Substitutions in a nanobody against an M15 family metallopeptidase

The target is an M15 family metallopeptidase from Niabella, possibly one domain of it: MTDNEVLAIYGSPGNTNNFTQILAPFPLVIAWDKNVLVQKLTCHKKIAQPLLNVLKDLLSTYGKKRLRELHIDYYGGLYNLRKMRGSATRWSRHSWAIAIDLDPERNLLREDHTTARFARSEYKPMIDIFYRHGFVGYGPEQDYDWMHFEIGI

The starting design is a nanobody: QVQLQESGGGLEQPGGSLRLSCATSGVILSESVIGWYRQAPGKQRELVATFFPGGSTAYADFVEGRFTISRDNAKNTVYLQMNGLRPEDTAVYYCHALAYSPRRGRYLRYWGQGTQVTVSS

Here is the predicted structure of the unmutated complex.
Amino acid sequence: MTDNEVLAIYGSPGNTNNFTQILAPFPLVIAWDKNVLVQKLTCHKKIAQPLLNVLKDLLSTYGKKRLRELHIDYYGGLYNLRKMRGSATRWSRHSWAIAIDLDPERNLLREDHTTARFARSEYKPMIDIFYRHGFVGYGPEQDYDWMHFEIGI
Amino acid sequence: QVQLQESGGGLEQPGGSLRLSCATSGVILSESVIGWYRQAPGKQRELVATFFPGGSTAYADFVEGRFTISRDNAKNTVYLQMNGLRPEDTAVYYCHALAYSPRRGRYLRYWGQGTQVTVSS
């Protein structure tokens, strides 16, 4: 999606009146504090049901044990009002609460498909689950920031 | 082979209605994300409405409750019911799908050829 398309559908960045909470069907590990679990996630209300469906399909496809082993349940953030790295004018898609980061430790910003964990074949079902529900990954689209999935429709 | 074919465009008066159809083939419609886009001359393409596989929908703010996207899985068809038409709705309307390609082993974006909607002033 272009920035103009995002504004037309999702409104202004940082407008918390457009946000809601969903209850994930499994707890996620806070990626920067692994002793902390979160299950209530704040997201844009217009993506709440698609995002919940992603999480349900992840659980049914992998199960809790396999999600943990693959670090798919490692939560890297969702809402964060900030500019894109390297830009003074463009908002990060996290500013609309329409993007989720997973497992940032093994999927660093500048890693490409040769090093990023989510580029490996065992993660193909996870990537397909996101795409099935209208999300796109910066990894499959641009071959960087493989942690990042955002609404693409 | 994935194909999207729009129909139902035409000339209409302000306040009038049109129903656009998008006939799909080569995709599993119930597992695809379907959208309607529009492009007026000299303007950028803009997203109008999205239908997600789980049945939820999203609309651009400029729709203002006037348009309804719907899906008929049995007929492999997606619709855009357009009511309260305005001259600024004049554009080519495109069906768009984010759908799994078995041949390529990944999700791809697909576009129809478009249907013209003209609302007189």

Nobody has made or tested any binder described here; structures and binding effects alike are computed predictions.

1. Take F52, in the nanobody's CDR2 (residues are counted straight along each chain). Its ring lies against P50 and I151 of the target. Any binding penalty from F52L, which keeps the position greasy but removes the ring? Yes, a large one is predicted, so the working design keeps F52. The model no longer settles on a trustworthy placement, so L52's contacts can't be read. Leucine is perhaps too small and lacks the flat aromatic face that suits this spot.

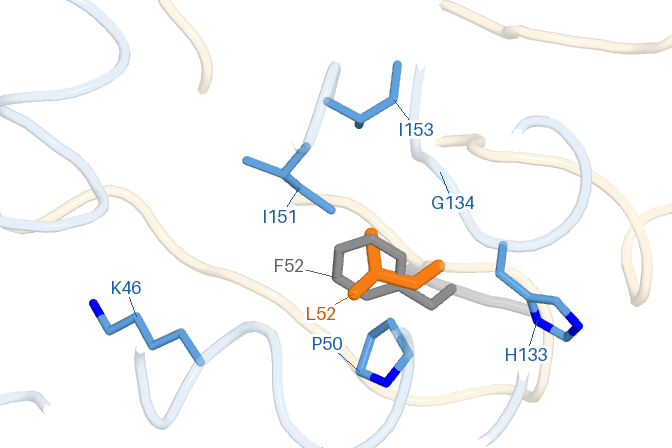
F52L, with the old side chain in gray, the new one in orange, and target residues including P50, H133 and I151 in blue. Throughout, dashed lines are the polar contacts of just the one model drawn; the description keeps to bonds found in a majority of the models.

2. Two CDR2 neighbors change together next, A58L and Y59G. A58 only grazes the target's I9, while Y59 offers a hydrogen bond from its backbone to K46. Is binding better after this pair of substitutions, or not? Better, yes, by prediction, and both are carried forward. L58 now lies against K46, and G59 keeps the backbone hydrogen bond, which never depended on the tyrosine side chain. The larger greasy surface of leucine may help, though the pair can't be split into separate credits.

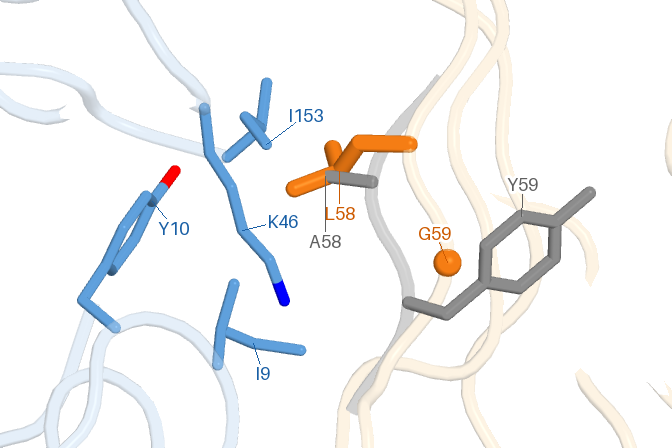
A58L and Y59G, shown with target residues I9, Y10, K46 and I153.

3. Now to CDR3. Y107 rests against the target's D128, Y131 and R132, and the R109 side chain hydrogen-bonds to the backbone of G152. Could Y107L with R109D cost the binder some of its grip on the target? Yes, the predicted grip loosens greatly, and the working design stays as it was. No reliable interface emerges from the model. One substitution removes an aromatic ring and the other reverses a charge; either could plausibly hurt, and this trial can't say which does.

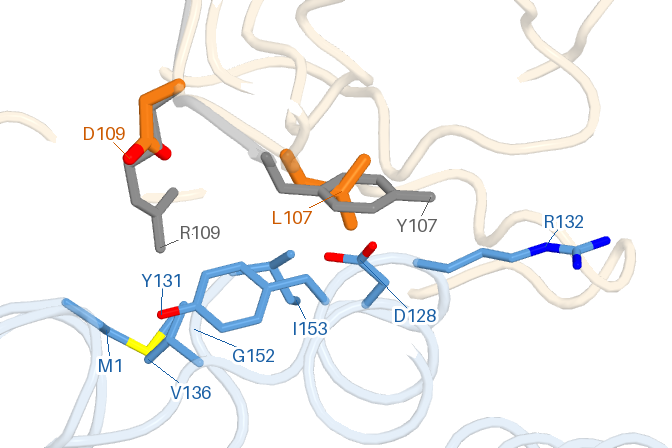
Y107L and R109D, shown with target residues including D128, Y131, R132 and G152.

4. What if R109 becomes histidine instead, while I34 in CDR1 becomes methionine? I34 has no steady contact with the target; R109 still has its hydrogen bond to the G152 backbone. Any binding penalty from I34M and R109H? Yes, a heavy one is predicted, and neither substitution is kept. With no dependable pose, the new contacts are unknown. Histidine is shorter than arginine and may not reach as far, but I34M shares the blame until something separates them.

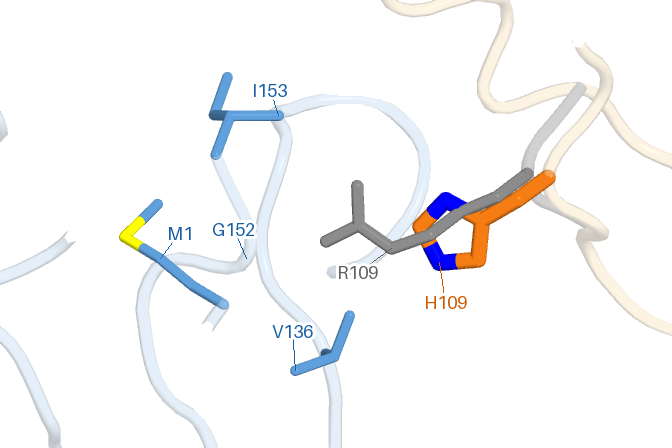
R109H, shown with target residues M1, V136, G152 and I153.

5. Stay in CDR1, where E31 lightly brushes the target's R132 and V33 sits against H133 and I153. Is binding better after E31Q and V33Y, or not? Not. It's predicted to be far worse, and the working design keeps E31 and V33. The model gives no firm placement to interpret. E31Q gives up a negative charge near a positive arginine, and V33Y swaps a small side chain for a bulky one, so there are two suspects and no verdict yet.

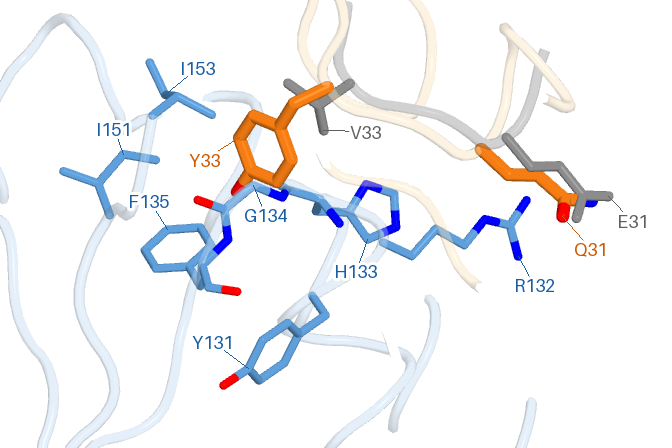
E31Q and V33Y, shown with target residues including R132, H133 and I153.

6. Could V33P with Y107I cost the binder some of its grip? V33 still touches the target's H133 and I153, and Y107 still covers D128, Y131 and R132. Yes, the modelled grip loosens, though less drastically than in the previous trial, and the working design is unchanged. P33 now meets R132, G134 and I153, while I107 holds all three of the tyrosine's neighbors. These contacts don't explain the loss; the missing aromatic ring at 107 may matter, but V33P came with it.

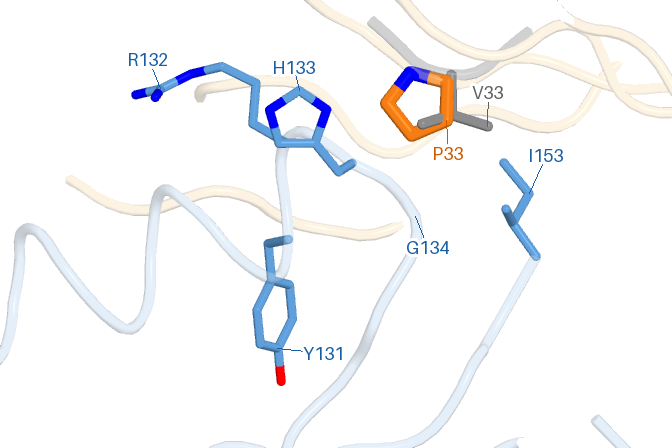
V33P, shown with target residues Y131, R132, H133, G134 and I153.

7. L58 arrived in the second trial and lies against the target's K46. Any binding penalty from L58Q, a substitution of similar length but polar? Yes, a large predicted penalty, and L58 stays in the working design. The glutamine version has no pose firm enough to show its contacts. Since nothing else changed, the result belongs to this position: a polar side chain probably suits the spot less well than a greasy one.

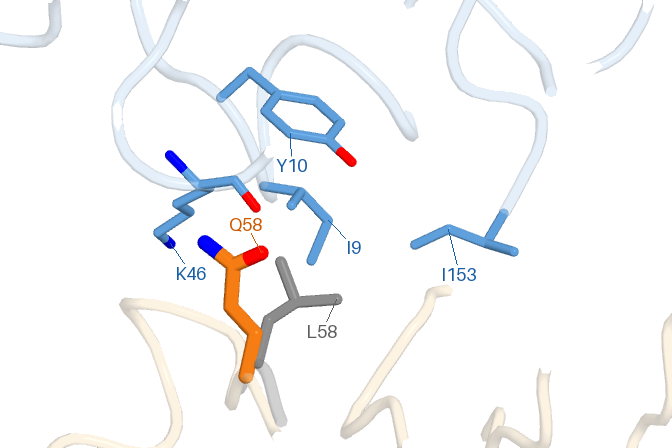
L58Q, shown with target residues I9, Y10, K46 and I153.

8. Is binding better after F52R and R109P, or not? F52 is the ring against the target's P50 and I151, and R109 is the side chain bonded to the G152 backbone. Not. It's much worse by prediction, and both original residues remain. Once more the model offers no placement to trust. Arginine puts a charge where a greasy ring sat, and proline can't make the arginine's side-chain hydrogen bond; the two effects remain tangled.

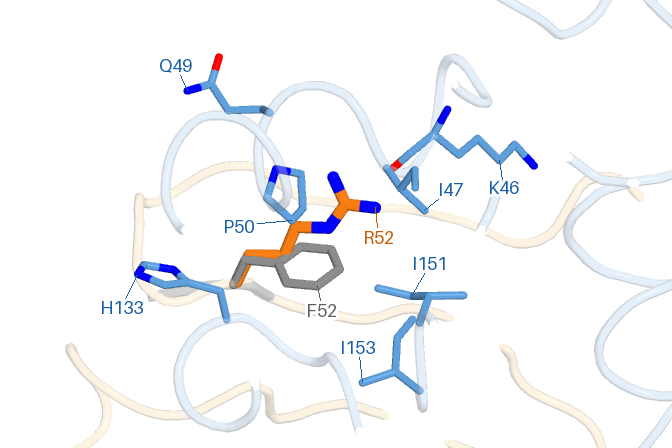
F52R, shown with target residues including K46, P50, H133 and I151.

9. Could L58I with R109H cost the binder some of its grip on the target? L58 rests on K46, and R109 reaches the G152 backbone. Yes, the grip is predicted to loosen severely, and the working design keeps both residues. This time there are contacts to read: I58 still meets K46 and adds I153, but H109 touches nothing steadily. A salt bridge between the binder's R45 and the target's E5 also disappears. The lost hydrogen bond at 109 is a reasonable suspect, not a proven one.

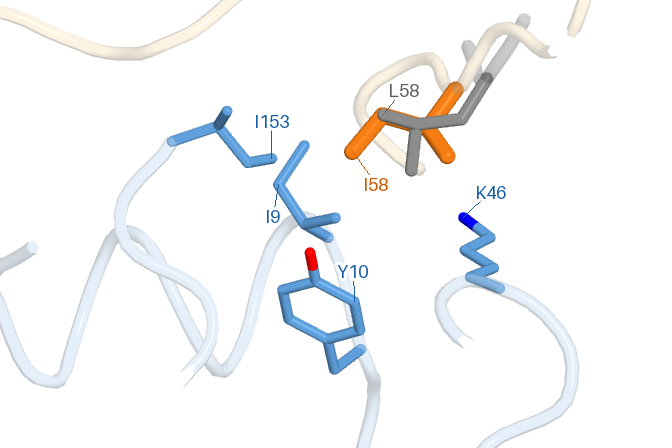
L58I, shown with target residues I9, Y10, K46 and I153.

10. L98, in CDR3, lies against the target's Y131 and G134. Any binding penalty from L98F? None; it's a bonus, by prediction, and F98 joins the working design. The phenylalanine keeps both neighbors and adds I153, probably because its ring is larger. Notice that the R45 salt bridge with E5 vanishes here too, so losing it need not spoil a design.

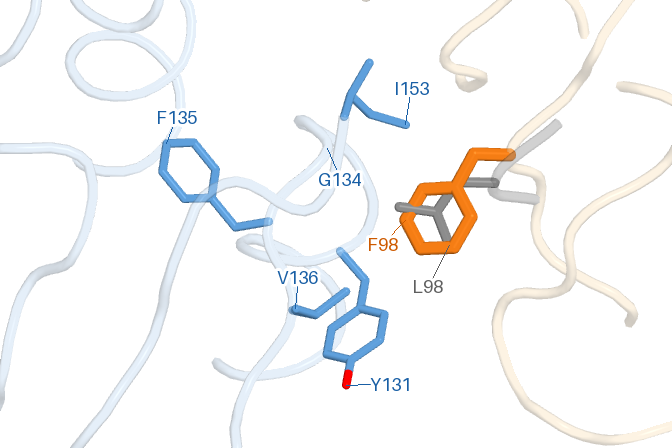
L98F, shown with target residues Y131, G134, F135, V136 and I153.

11. Is binding better after T50H and L58P, or not? Both sites are in CDR2: T50 touches the target's I153, and L58 now spans I9, Y10 and K46. Not. It's predicted to be far worse, and neither substitution is carried forward. H50 keeps I153, but P58 has no steady contact. Elsewhere, F52 gains H133, while S56 loses Q49, D61 loses its salt bridge with K46, and G105 loses its backbone hydrogen bond to K124. Proline's smaller greasy surface may contribute, but T50H can't be excused.

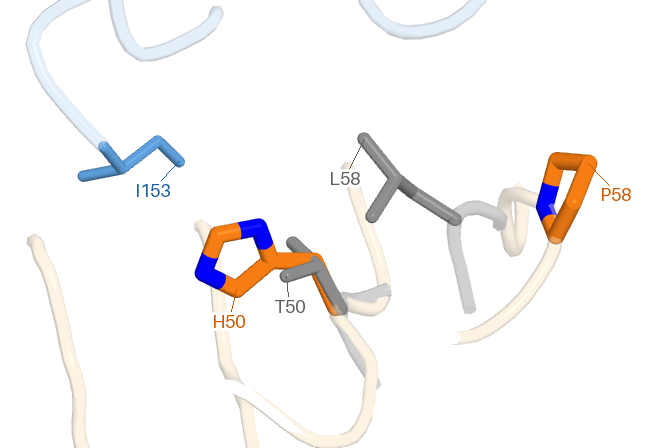
T50H and L58P, with the old binder laid onto the new pose and target residue I153 drawn.

12. Could F52H with Y100H cost the binder some of its grip? F52 currently rests on the target's P50, and Y100, in CDR3, makes only slight contact with K124 and D128. Yes, much of it, according to the prediction, so F52 and Y100 stay. The whole pose shifts. H52 only skims P50 and H133, and H100 only skims K124. Histidine is aromatic but smaller and more polar than phenylalanine, which may be why it covers position 52 poorly; Y100H could also share in the loss.

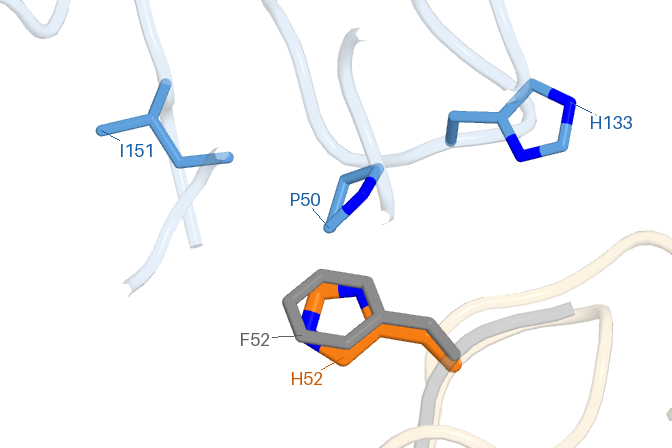
F52H, shown with target residues P50, H133 and I151.

13. Beside that ring, P53 lies against the target's R132. Any binding penalty from P53V? None; a bonus is predicted instead, and V53 enters the working design. Valine holds R132 and adds H133, while F52 regains I151. A compact greasy side chain seems to fit here, perhaps with a small benefit to its neighbor.

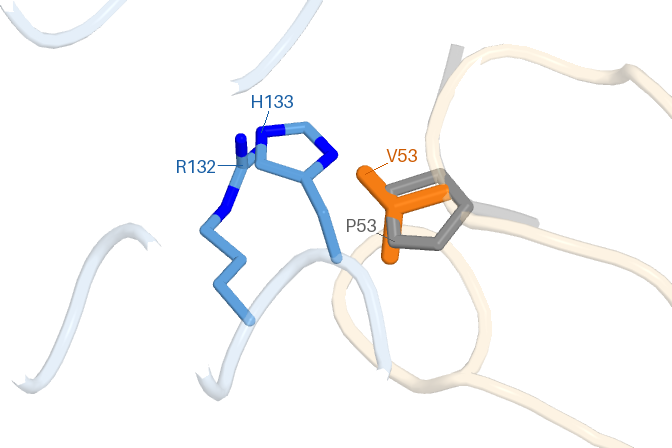
P53V, shown with target residues R132 and H133.

14. Is binding better after L58Y, or not? Leucine sits on the target's K46, and tyrosine would offer a larger, aromatic surface. Not. It's worse by prediction, though not drastically, and L58 stays. Y58 still meets K46, F98 gains V136, and the binder's R106 even forms a salt bridge with E141. The contacts, then, don't explain the loss, and extra contacts don't guarantee better predicted binding.

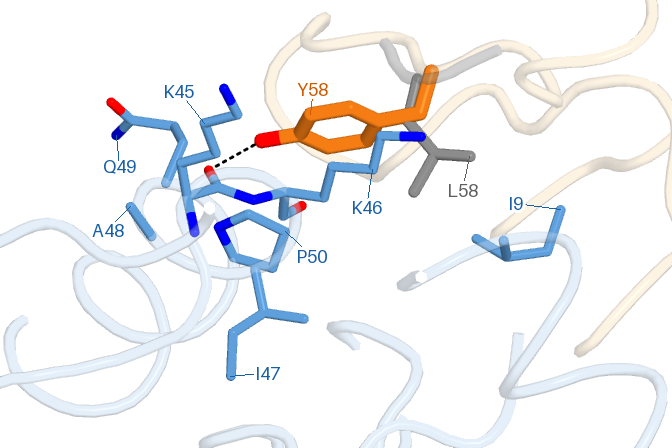
L58Y, shown with target residues including I9, K46, Q49 and P50.

15. Y107 has changed twice, always in company. Could Y107L alone cost the binder some of its grip on the target? The tyrosine covers D128, Y131 and R132. Yes, the computed grip loosens greatly, and Y107 is retained. L107 keeps Y131 and R132 but loses D128. The E31 salt bridge with R132 and the G105 backbone hydrogen bond to K124 go as well. Leucine has neither the ring nor the polar group of tyrosine, a likely reason it can't stand in.

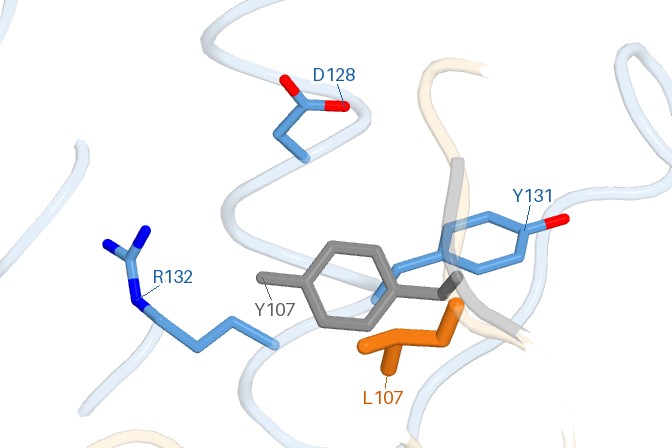
Y107L, shown with target residues D128, Y131 and R132.

16. F52 again lies against both P50 and I151 of the target. Any binding penalty from F52S, which leaves only a small polar side chain? Yes, a large predicted one, and the working design keeps its phenylalanine. No trustworthy pose results. Serine probably offers too little greasy surface, in line with the single change to leucine.

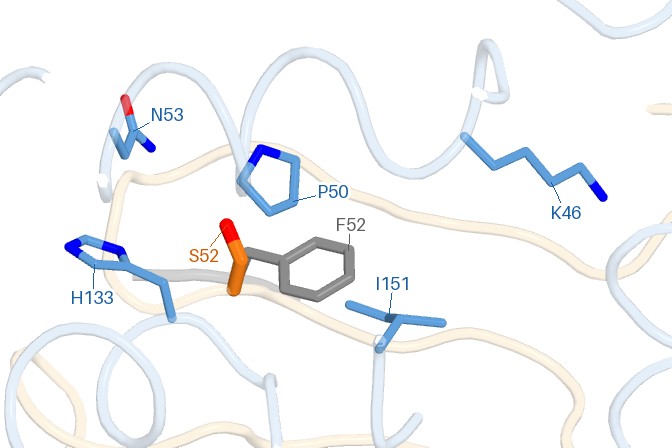
F52S, shown with target residues K46, P50, N53, H133 and I151.

17. Y100 makes only light contact with the target's K124 and D128. Is binding better after Y100D, or not? Not. It's far worse by prediction, and Y100 stays. D100 has no steady contact, and Y107 loses D128. A new negative charge near the negative D128 may be repelled, so a residue with slight contacts can still be costly to change.

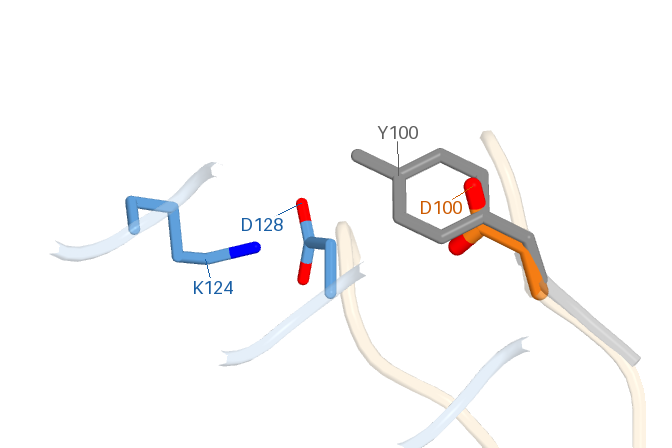
Y100D, shown with target residues K124 and D128.

18. V33Y failed to improve matters alongside E31Q; could it, alone, cost the binder some of its grip? V33 sits against the target's H133 and I153. Yes, the predicted grip loosens greatly, and V33 remains. The binder takes up a different pose, in which Y33 lies against the target's W32 and G76 and hydrogen-bonds to the backbone of G76. Tyrosine is probably too bulky for valine's place.

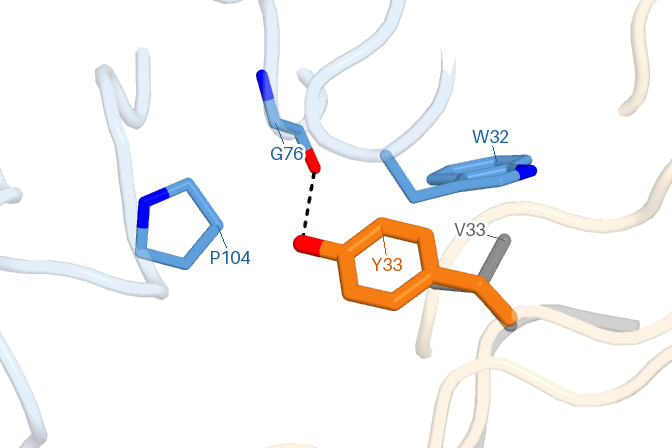
V33Y, with the old binder laid onto the new pose and target residues W32, G76 and P104 drawn.

The overall best is therefore the working design left by the thirteenth trial, carrying A58L, Y59G, L98F and P53V, and it is predicted to bind far better than the start: QVQLQESGGGLEQPGGSLRLSCATSGVILSESVIGWYRQAPGKQRELVATFFVGGSTLGADFVEGRFTISRDNAKNTVYLQMNGLRPEDTAVYYCHAFAYSPRRGRYLRYWGQGTQVTVSS

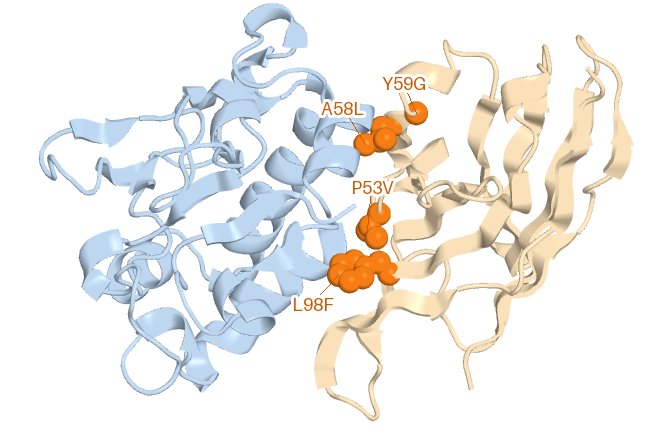
The whole final complex, with the target in pale blue, the binder in pale orange, and side chains that differ from the start as orange spheres.

So what does this target want from a binder? The predictions favor a greasy core with aromatic rings at chosen places. Position 52 wants phenylalanine against P50 and I151: leucine and serine each fail alone, and arginine and histidine fail in company. Position 107 wants tyrosine against D128, Y131 and R132; leucine fails alone, and isoleucine does no better beside V33P. Position 98 favors phenylalanine over leucine.

Elsewhere, size matters. Position 33 favors small valine over bulky tyrosine, while proline there was tried only with Y107I. Position 53 favors valine over proline, near R132 and H133. Position 58 favors leucine against K46 over glutamine or tyrosine; isoleucine and proline were never tried alone.

For the polar contacts, keep R109, whose side chain reaches the G152 backbone: every design that replaced it is predicted to be far worse, though always with a second substitution present. Avoid a negative charge at position 100, near D128. The backbone hydrogen bond from position 59 to K46 survives a change to glycine, so the side chain there isn't needed for that bond. Above all, judge a substitution by more than its contact list, since L58Y gained contacts and still lost predicted binding.